Editing a minibinder against TnpV

The target is the TnpV protein from Eubacteriales, or possibly one domain of it: MNNELESNPTIPYVKVGDYYFPNFALPPDAGDIGFWGRRRREFLREHRPVTFNQLVLSGELFKYLALFNQEATERLESLIQGMKVAQGITEKLKGLDQMAWVGAMNNIRSCAEEIVYAELVYV

We start from this 91-residue minibinder: MSEIEKIMKELEESLEDPEKGIEKLKEIVERLKKHLEGPILEKILKSKTKSVEEKLKKKEEGAEDAFYYLVMFIAALLRQLKAREEEKKKQ

Modelled complex:
Amino acid sequence: MNNELESNPTIPYVKVGDYYFPNFALPPDAGDIGFWGRRRREFLREHRPVTFNQLVLSGELFKYLALFNQEATERLESLIQGMKVAQGITEKLKGLDQMAWVGAMNNIRSCAEEIVYAELVYV
Amino acid sequence: MSEIEKIMKELEESLEDPEKGIEKLKEIVERLKKHLEGPILEKILKSKTKSVEEKLKKKEEGAEDAFYYLVMFIAALLRQLKAREEEKKKQ
């Protein structure tokens, strides 16, 4: 009977009282959309409000932001690895001069983050 | 325009600012009471709204995400209420 749909895991929705809701994974707060997802949300709300409102009201906001965070994280790691290779930053350097290695890695991450902001977040 | 449609418009307006928008959500939940069957969903909505309000007041990390989740939840409810309203008109 239709009254038993509430607990069926193959159904894409959950029953609450007499109403049905999409099976939203309850997001763990900050973790589901991540650092980059929150930066993108802030930008969309402020500078792309029509798009932002459509994502919220359609129920797609967190799915979009989680995918965005994944893409931004992958881009950041790709940039960091490319810069490490280009600058010759190695585990051998870490062993020889830890302070130089830490400084180089911090600088690389900062530069890579600026690129991710410009390429993905602020568009 | 029906009361459900008016509430949907007010829900969209709540998105401008979560800290101001939470007051709109409290009003929306009170207005939804007469459209809901049984007390279960009303109690859940009040509990979720109070939880989000407390997180926003404490400036907790993730408070804005909780607010937008609540708006998405209410939007899904309103779509169902509007659909039921339209079905009654066809009868």
């Amino acid at each position: 009977m239709n009254n038993e749909l509430e607990s069926n895991p193959t159904i894409p929705y959950v029953k609450v009282g007499d109403y049905y809701f999409p099976n939203f994974a309850l997001p763990p707060d900050a973790g589901d959309i991540g650092f980059w997802g929150r930066r993108r949300r802030e930008f969309l709300r402020e500078h792309r409000p029509v798009t932002f409102n459509q994502l919220v009201l359609s129920g797609e906001l967190f799915k979009y932001l989680a995918l965005f965070n994944q893409e931004a994280t992958e881009r950041l790691e790709s940039l960091i690895q490319g810069m490490k290779v280009a600058q010759g930053i190695t585990e051998k350097l870490k062993g020889l001069d830890q302070m130089a290695w830490v400084g180089a890695m911090n600088n690389i991450r900062s530069c890579a983050e600026e690129i991710v902001y410009a390429e993905l977040v602020y568009v | 325009m029906s009361e459900i449609e008016k509430i949907m418009k007010e829900l969209e307006e709540s998105l401008e600012d979560p800290e101001k928008g939470i007051e709109k959500l409290k009003e929306i939940v009170e207005r939804l009471k007469k459209h809901l069957e049984g007390p279960i969903l009303e109690k859940i909505l009040k509990s979720k709204t109070k939880s989000v309000e407390e997180k926003l007041k404490k400036k907790e990390e993730g408070a804005e995400d909780a607010f937008y989740y609540l708006v998405m939840f209410i939007a899904a409810l309103l779509r169902q209420l509007k659909a039921r309203e339209e079905e009654k008109k066809k009868q």

The site on the target has three parts. A strand and its adjoining loop offer an aromatic strip, Y19, Y20, F21 and F24, with accessible backbone. A helical region presents the hydrophobic F52, V56, L57, L61 and F62, with N53 alongside. Nearby stand the positively charged R38, R41 and R45. The binder lays helix 4 across this surface, with support from helices 1 and 3.

Every structure and every effect on binding here comes from computation, not measurement. Each variant is made from the best design so far, which we call the template, and is compared with it. Edits always refer to binder residues.

1. We begin in helix 4 with M72V, and the modelled interaction gets stronger. Methionine touches target F24, V56 and G59, whereas valine sits against V56 and F62. Elsewhere, binder D65 gains a salt bridge to target R38, and binder E12 and R79 gain hydrogen bonds to target N53 and the S58 backbone, respectively. The shorter side chain may let the helix seat better. V72 goes into the template.

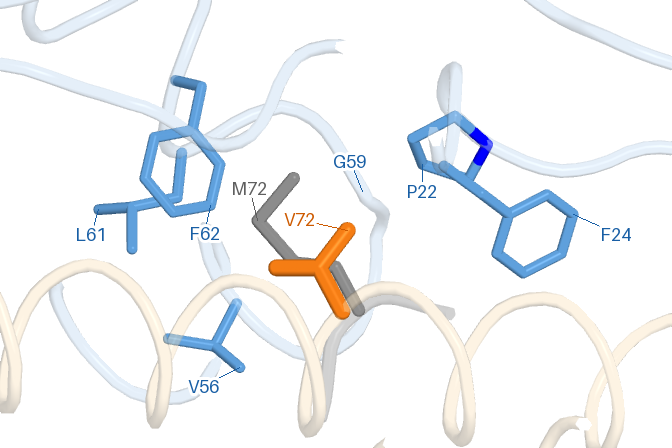
M72V with target F24, V56, G59 and F62, showing the old side chain in gray, the new one in orange and target residues in blue. The close-ups each come from a single predicted structure, whose polar contacts are dashed; the text goes by what most predictions agree on, which may be fewer bonds.

2. E12Y in helix 1 and Y69V in helix 4 come out far behind in the prediction. Tyrosine 12 still lies against target N53 and L57 but lacks glutamate's hydrogen bond to N53. Valine 69 keeps target F62 and no longer reaches F24. Either loss could matter, and the template stays as it is.

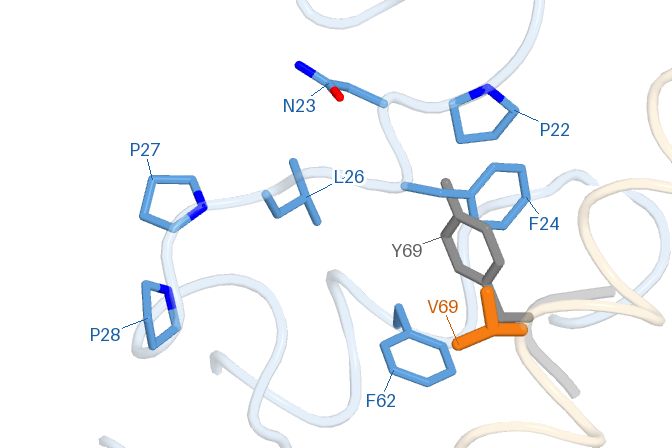
Y69V with target P22, F24, P28 and F62.

3. With F73I and L77Y, both in helix 4, the variant comes out ahead in the prediction. Isoleucine 73 retains target F21 and F24 and adds P22. Tyrosine 77, like leucine, rests on target Y19 and F21. Binder E37 gains a hydrogen bond to that same Y19, while binder L41 loses touch with it. The pair seems to fit the aromatic strip better, though we cannot divide the credit. Both edits join V72 in the template.

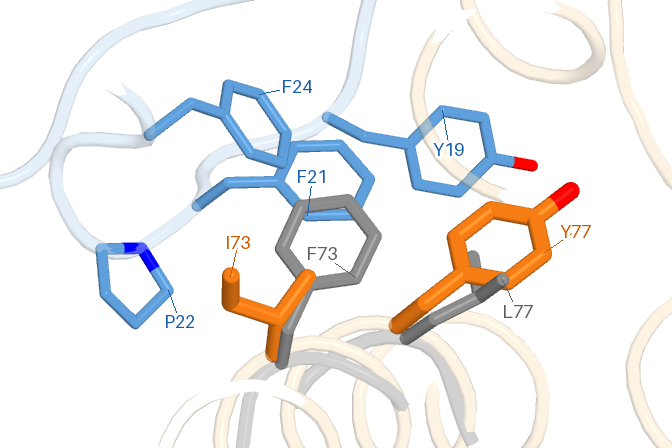
F73I and L77Y with target Y19, F21, P22 and F24.

4. Next is K55H in helix 3, and the modelled interaction gets weaker. Neither lysine nor histidine holds a steady contact with the target. Binder A66 picks up target P28, and binder Q80 stops resting against target Y20, but these indirect changes do not clearly explain the result. We keep K55.

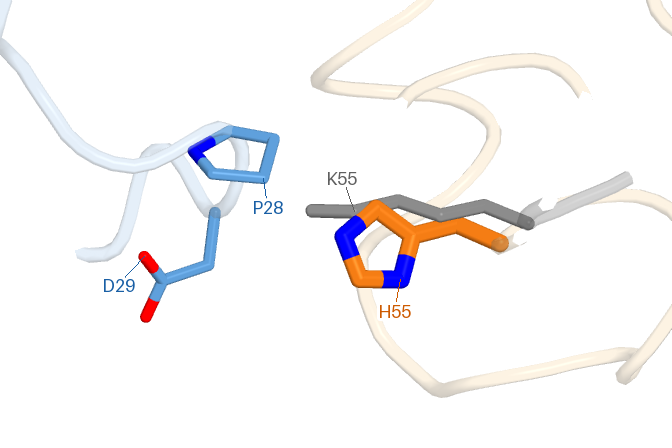
K55H with target P28 and D29.

5. E64V and A76Q, in helix 4, put the variant behind in the prediction. Glutamate 64 forms salt bridges with target R41 and R45; valine merely leans on R41. Glutamine 76 makes fuller contact with target P22 than alanine does, while binder Y68 loses its hydrogen bond to target R45. Removing a negative charge beside the arginines is a plausible cost, although this pair does not isolate it. Neither edit is kept.

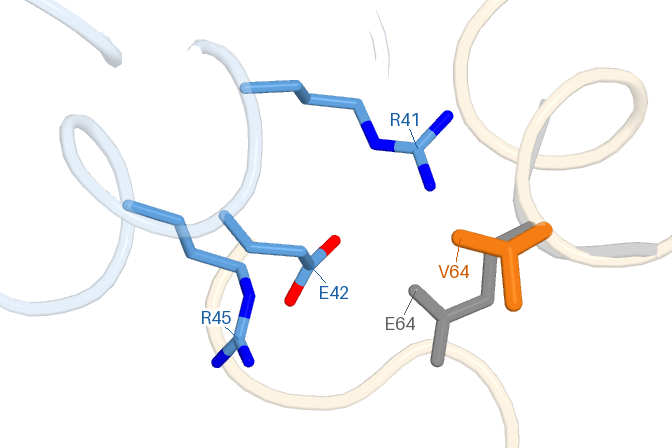
E64V with target R41, E42 and R45.

6. Q80A, further along helix 4, weakens the modelled interaction. Glutamine lies along target Y19 and Y20 and hydrogen-bonds to the Y20 backbone, while alanine makes no lasting contact. Binder E37 also loses its hold on target Y19. This position appears to need the reach and the polar tip to meet the strand, so Q80 stays.

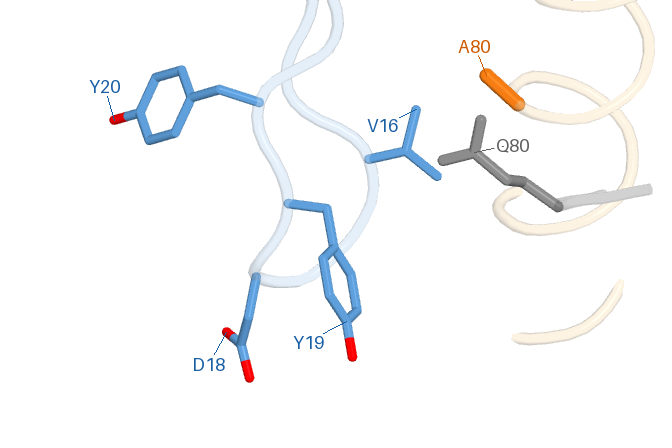
Q80A with target D18, Y19 and Y20.

7. Now take E12F in helix 1 with L81Y in helix 4: the modelled interaction gets much weaker. Phenylalanine 12 touches target N53 and L57 but cannot supply glutamate's hydrogen bond. Tyrosine 81 meets target Y19, as leucine does. Both aromatic replacements of E12 sacrifice the same bond, which suggests that it matters, though each comes with a second edit. The template is unchanged.

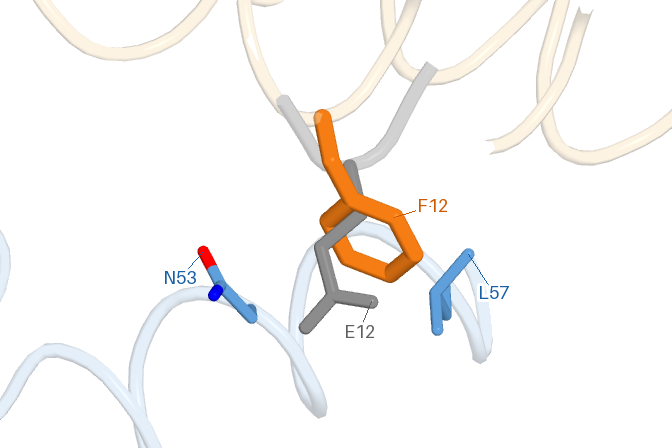
E12F with target N53 and L57.

8. G62N, in the loop before helix 4, comes out about level in the prediction. Neither glycine nor asparagine engages the target steadily. The hydrogen bond from binder E37 to target Y19 disappears, apparently at little cost. With nothing gained, the template keeps its glycine.

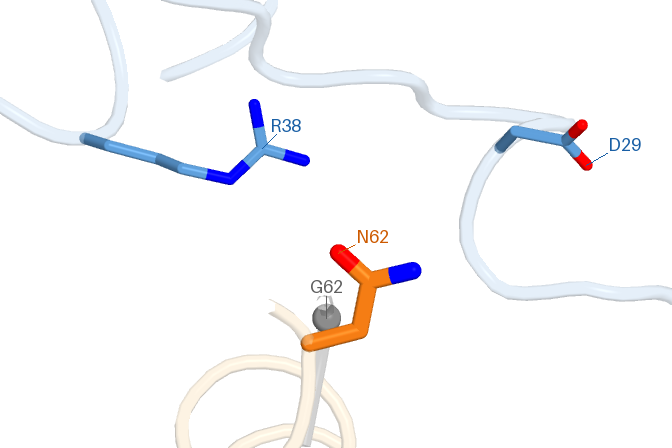
G62N with target D29 and R38.

9. Combining I44Y in helix 3 with R79L in helix 4 leaves the variant far behind in the prediction. Position 44 trades target F24 for V16 and F21. Leucine 79 still touches target S58 but lacks arginine's hydrogen bond to the L57 backbone. Binder K48 also loses its bond to the target F24 backbone, and binder D65 its salt bridge to target R38. New hydrophobic contacts seem not to repay these polar losses, and we discard both edits.

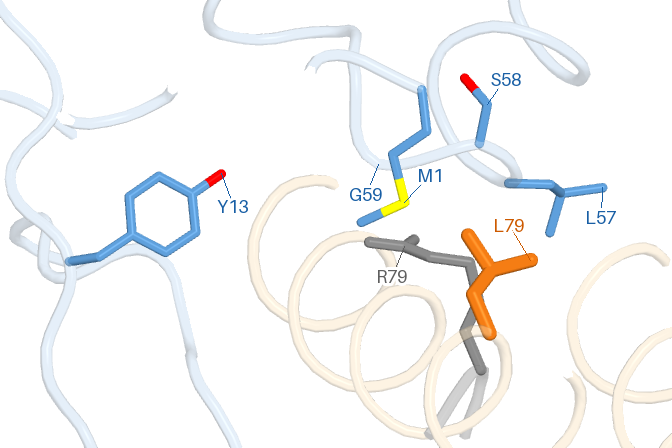
R79L with target L57, S58 and G59.

10. L15M in helix 1 comes with I73F in helix 4, and the modelled interaction is much weaker. Methionine 15 has the same partners as leucine, target N53 and V56, but nearby binder E12 loses N53 and binder L11 loses target L57. Returning to phenylalanine at 73 gives up target P22. The cost could arise in either helix. L15 and I73 remain.

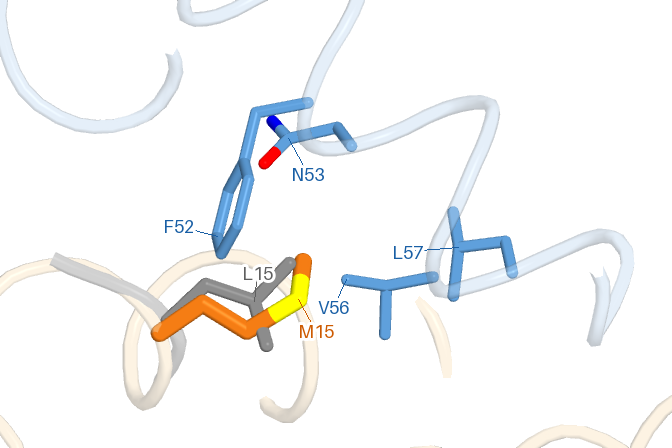
L15M with target F52, N53, V56 and L57.

11. D65W and R84N, at opposite ends of helix 4, fall far behind in the prediction. Tryptophan 65 spreads over target P28, R41, F52, L61 and F62, but aspartate's salt bridges to R38 and R41 are gone. Asparagine 84 keeps a hydrogen bond to target Y19 while losing arginine's bond to the D18 backbone. Broader packing apparently cannot make up for the combined losses, and neither edit goes forward.

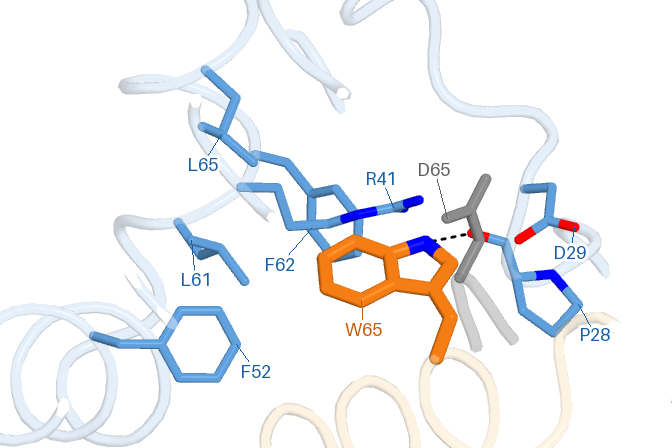
D65W with target P28, R41, F52, L61 and F62.

12. Here R79M stands alone, and the modelled interaction gets weaker. Arginine hydrogen-bonds to the target L57 backbone and lies against S58; methionine only grazes L57. Binder Y68 also loses target L61. Since methionine is long and flexible too, the likely missing ingredient is arginine's hydrogen-bond donor. The template keeps R79.

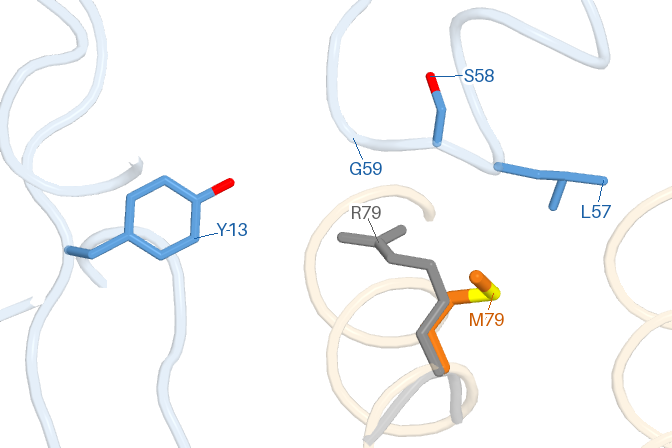
R79M with target Y13, L57, S58 and G59.

13. The variant with K48M in helix 3 and Y69F in helix 4 comes out behind in the prediction. Methionine 48 stays against target F24 without lysine's hydrogen bond to its backbone. Phenylalanine 69 holds target P22 and F62 and adds L26, but loses P28 and the bond to the N23 backbone. Each edit removes a polar group that reaches this target loop, so either may contribute. We keep neither.

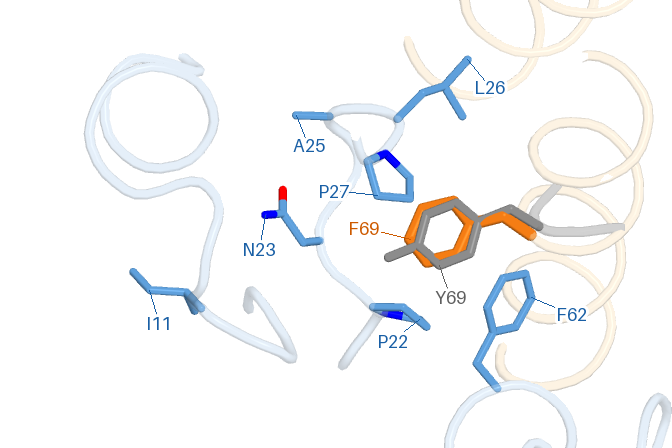
Y69F with target P22, N23, L26 and F62.

14. L41V in helix 3, together with R79A, makes the modelled interaction much weaker. Valine 41 preserves leucine's contacts with target V16 and F21. Alanine 79 loses both target S58 and the bond to the L57 backbone. That fits the other replacements of R79, although we cannot tell how much the smaller residue at 41 adds to the drop. The template stands.

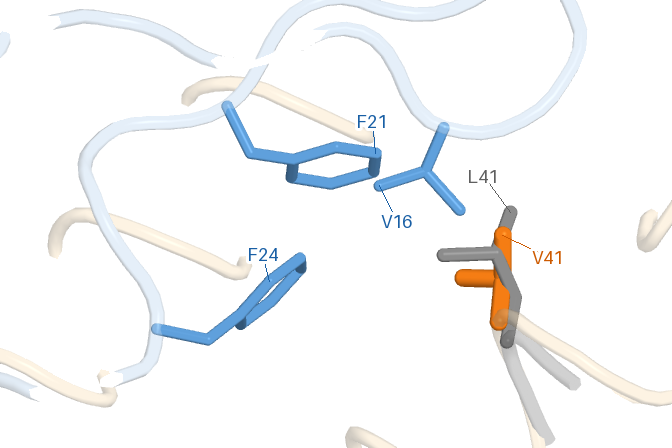
L41V with target V16, F21 and F24.

15. Pair K48I with Y69F, and the variant trails the template in the prediction. Isoleucine 48 touches target F24, and phenylalanine 69 sits among target I11, P22 and F62. As in variant 13, the hydrogen bonds to the target F24 and N23 backbone are absent. Hydrophobic contact alone seems to serve this loop less well, so K48 and Y69 stay.

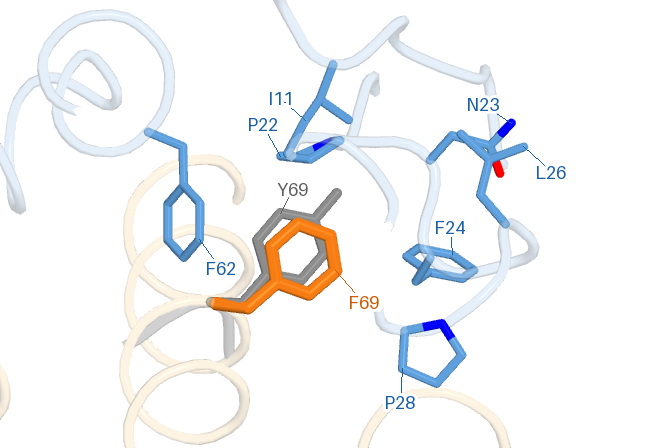
Y69F with target I11, P22, N23 and F62.

16. Y69R by itself gives a weaker modelled interaction. Arginine keeps target F62, forms a salt bridge with D29 and hydrogen-bonds to the G31 backbone, but leaves tyrosine's partners P22, N23 and P28. The binder shifts on the target, and its E37 parts from target Y19. The new polar contacts may come at the expense of the overall fit. We retain the tyrosine.

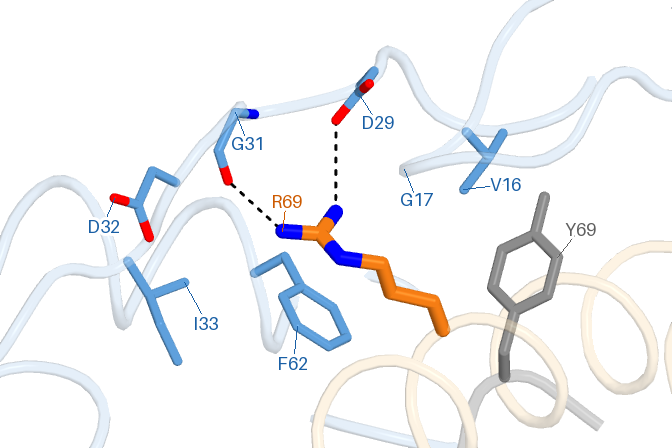
Y69R with target D29, G31, D32 and F62.

17. With A66R and R79L in helix 4, the prediction puts the variant far behind. Alanine 66 just brushes target P28, whereas arginine reaches P27 and forms a salt bridge with D29. Leucine 79, however, loses the bond to the target L57 backbone, and binder E64 loses its salt bridge to target R45. Losing R79 probably contributes, but A66R is not tested separately. Both edits are dropped.

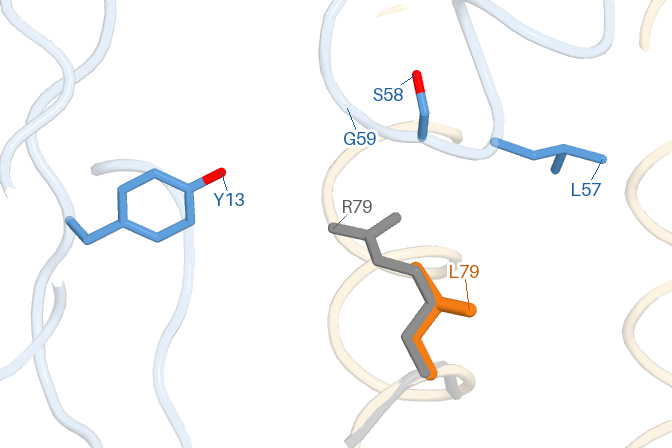
R79L with target Y13, L57, S58 and G59.

18. D65W and V72L, also in helix 4, weaken the modelled interaction greatly. Tryptophan 65 makes broad contact and hydrogen-bonds to the target P28 backbone, again forfeiting the salt bridges to target R38 and R41. Leucine 72 adds target P22 to F62, while binder E12 loses target N53. Lost charge, added bulk or both could be responsible. D65 and V72 are retained.

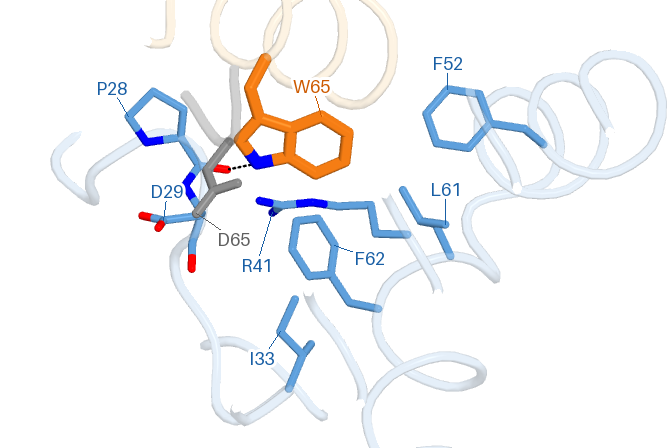
D65W with target P28, D29, R41, F52 and L61.

19. Y69A with R84Q comes out behind in the prediction. Of tyrosine's partners, alanine 69 keeps only target F62. Glutamine 84 has no stable contact, whereas arginine hydrogen-bonds to target Y19 and the D18 backbone. Binder I73 also loses target F21. Both edits thin the interface along the strand and loops, a likely reason for the result, and neither is adopted.

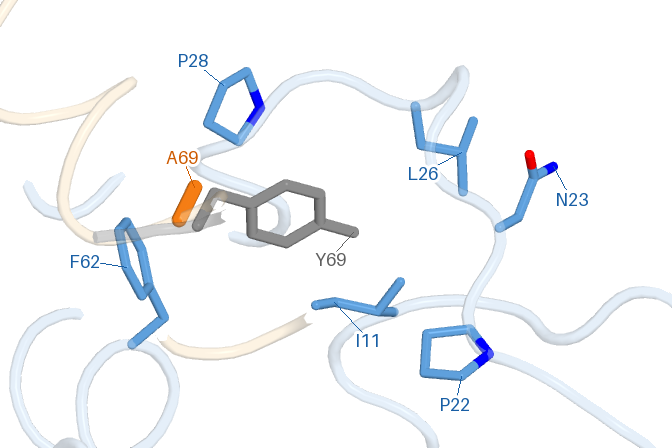
Y69A with target P22, N23, P28 and F62.

The best design overall is variant 3, which carries M72V, F73I and L77Y. It comes out far ahead of the starting design in the prediction, and its interface is modelled with confidence.

Its sequence is: MSEIEKIMKELEESLEDPEKGIEKLKEIVERLKKHLEGPILEKILKSKTKSVEEKLKKKEEGAEDAFYYLVVIIAAYLRQLKAREEEKKKQ

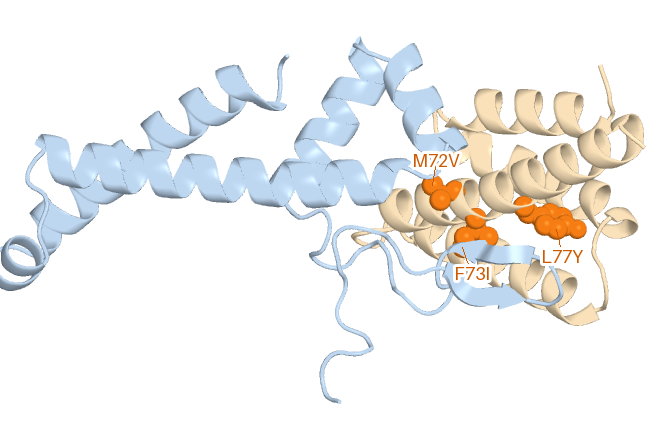
The whole final complex, with the target in pale blue, the binder in pale orange and the side chains that differ from the start as orange spheres.

So what does this target want from a binder? In the middle of helix 4, the predictions favor compact hydrophobic side chains: valine at 72 against target F62, and isoleucine at 73, paired with tyrosine at 77, over the aromatic strip. Of these, only the valine is shown to help on its own. Binder Y68, V71 and A75 cover the target's helical region, though no edit tests them.

Around that core, the predictions favor side chains that hydrogen-bond to the target backbone. Single edits support binder Y69 at target N23, binder R79 at target L57, and binder Q80 at target Y20. Paired edits point less firmly to keeping K48 and R84 for their backbone bonds, E12 for its bond to target N53, and the acidic E64 and D65 opposite the target's arginines.

The main thing to avoid, by these predictions, is trading those polar groups for hydrophobic or shorter side chains. Variants with a large aromatic at 12 or 65 fall far behind, and those that reach target D29 with a new arginine also lose ground. The favored binder has a closely fitting hydrophobic center with its surrounding hydrogen bonds and salt bridges intact.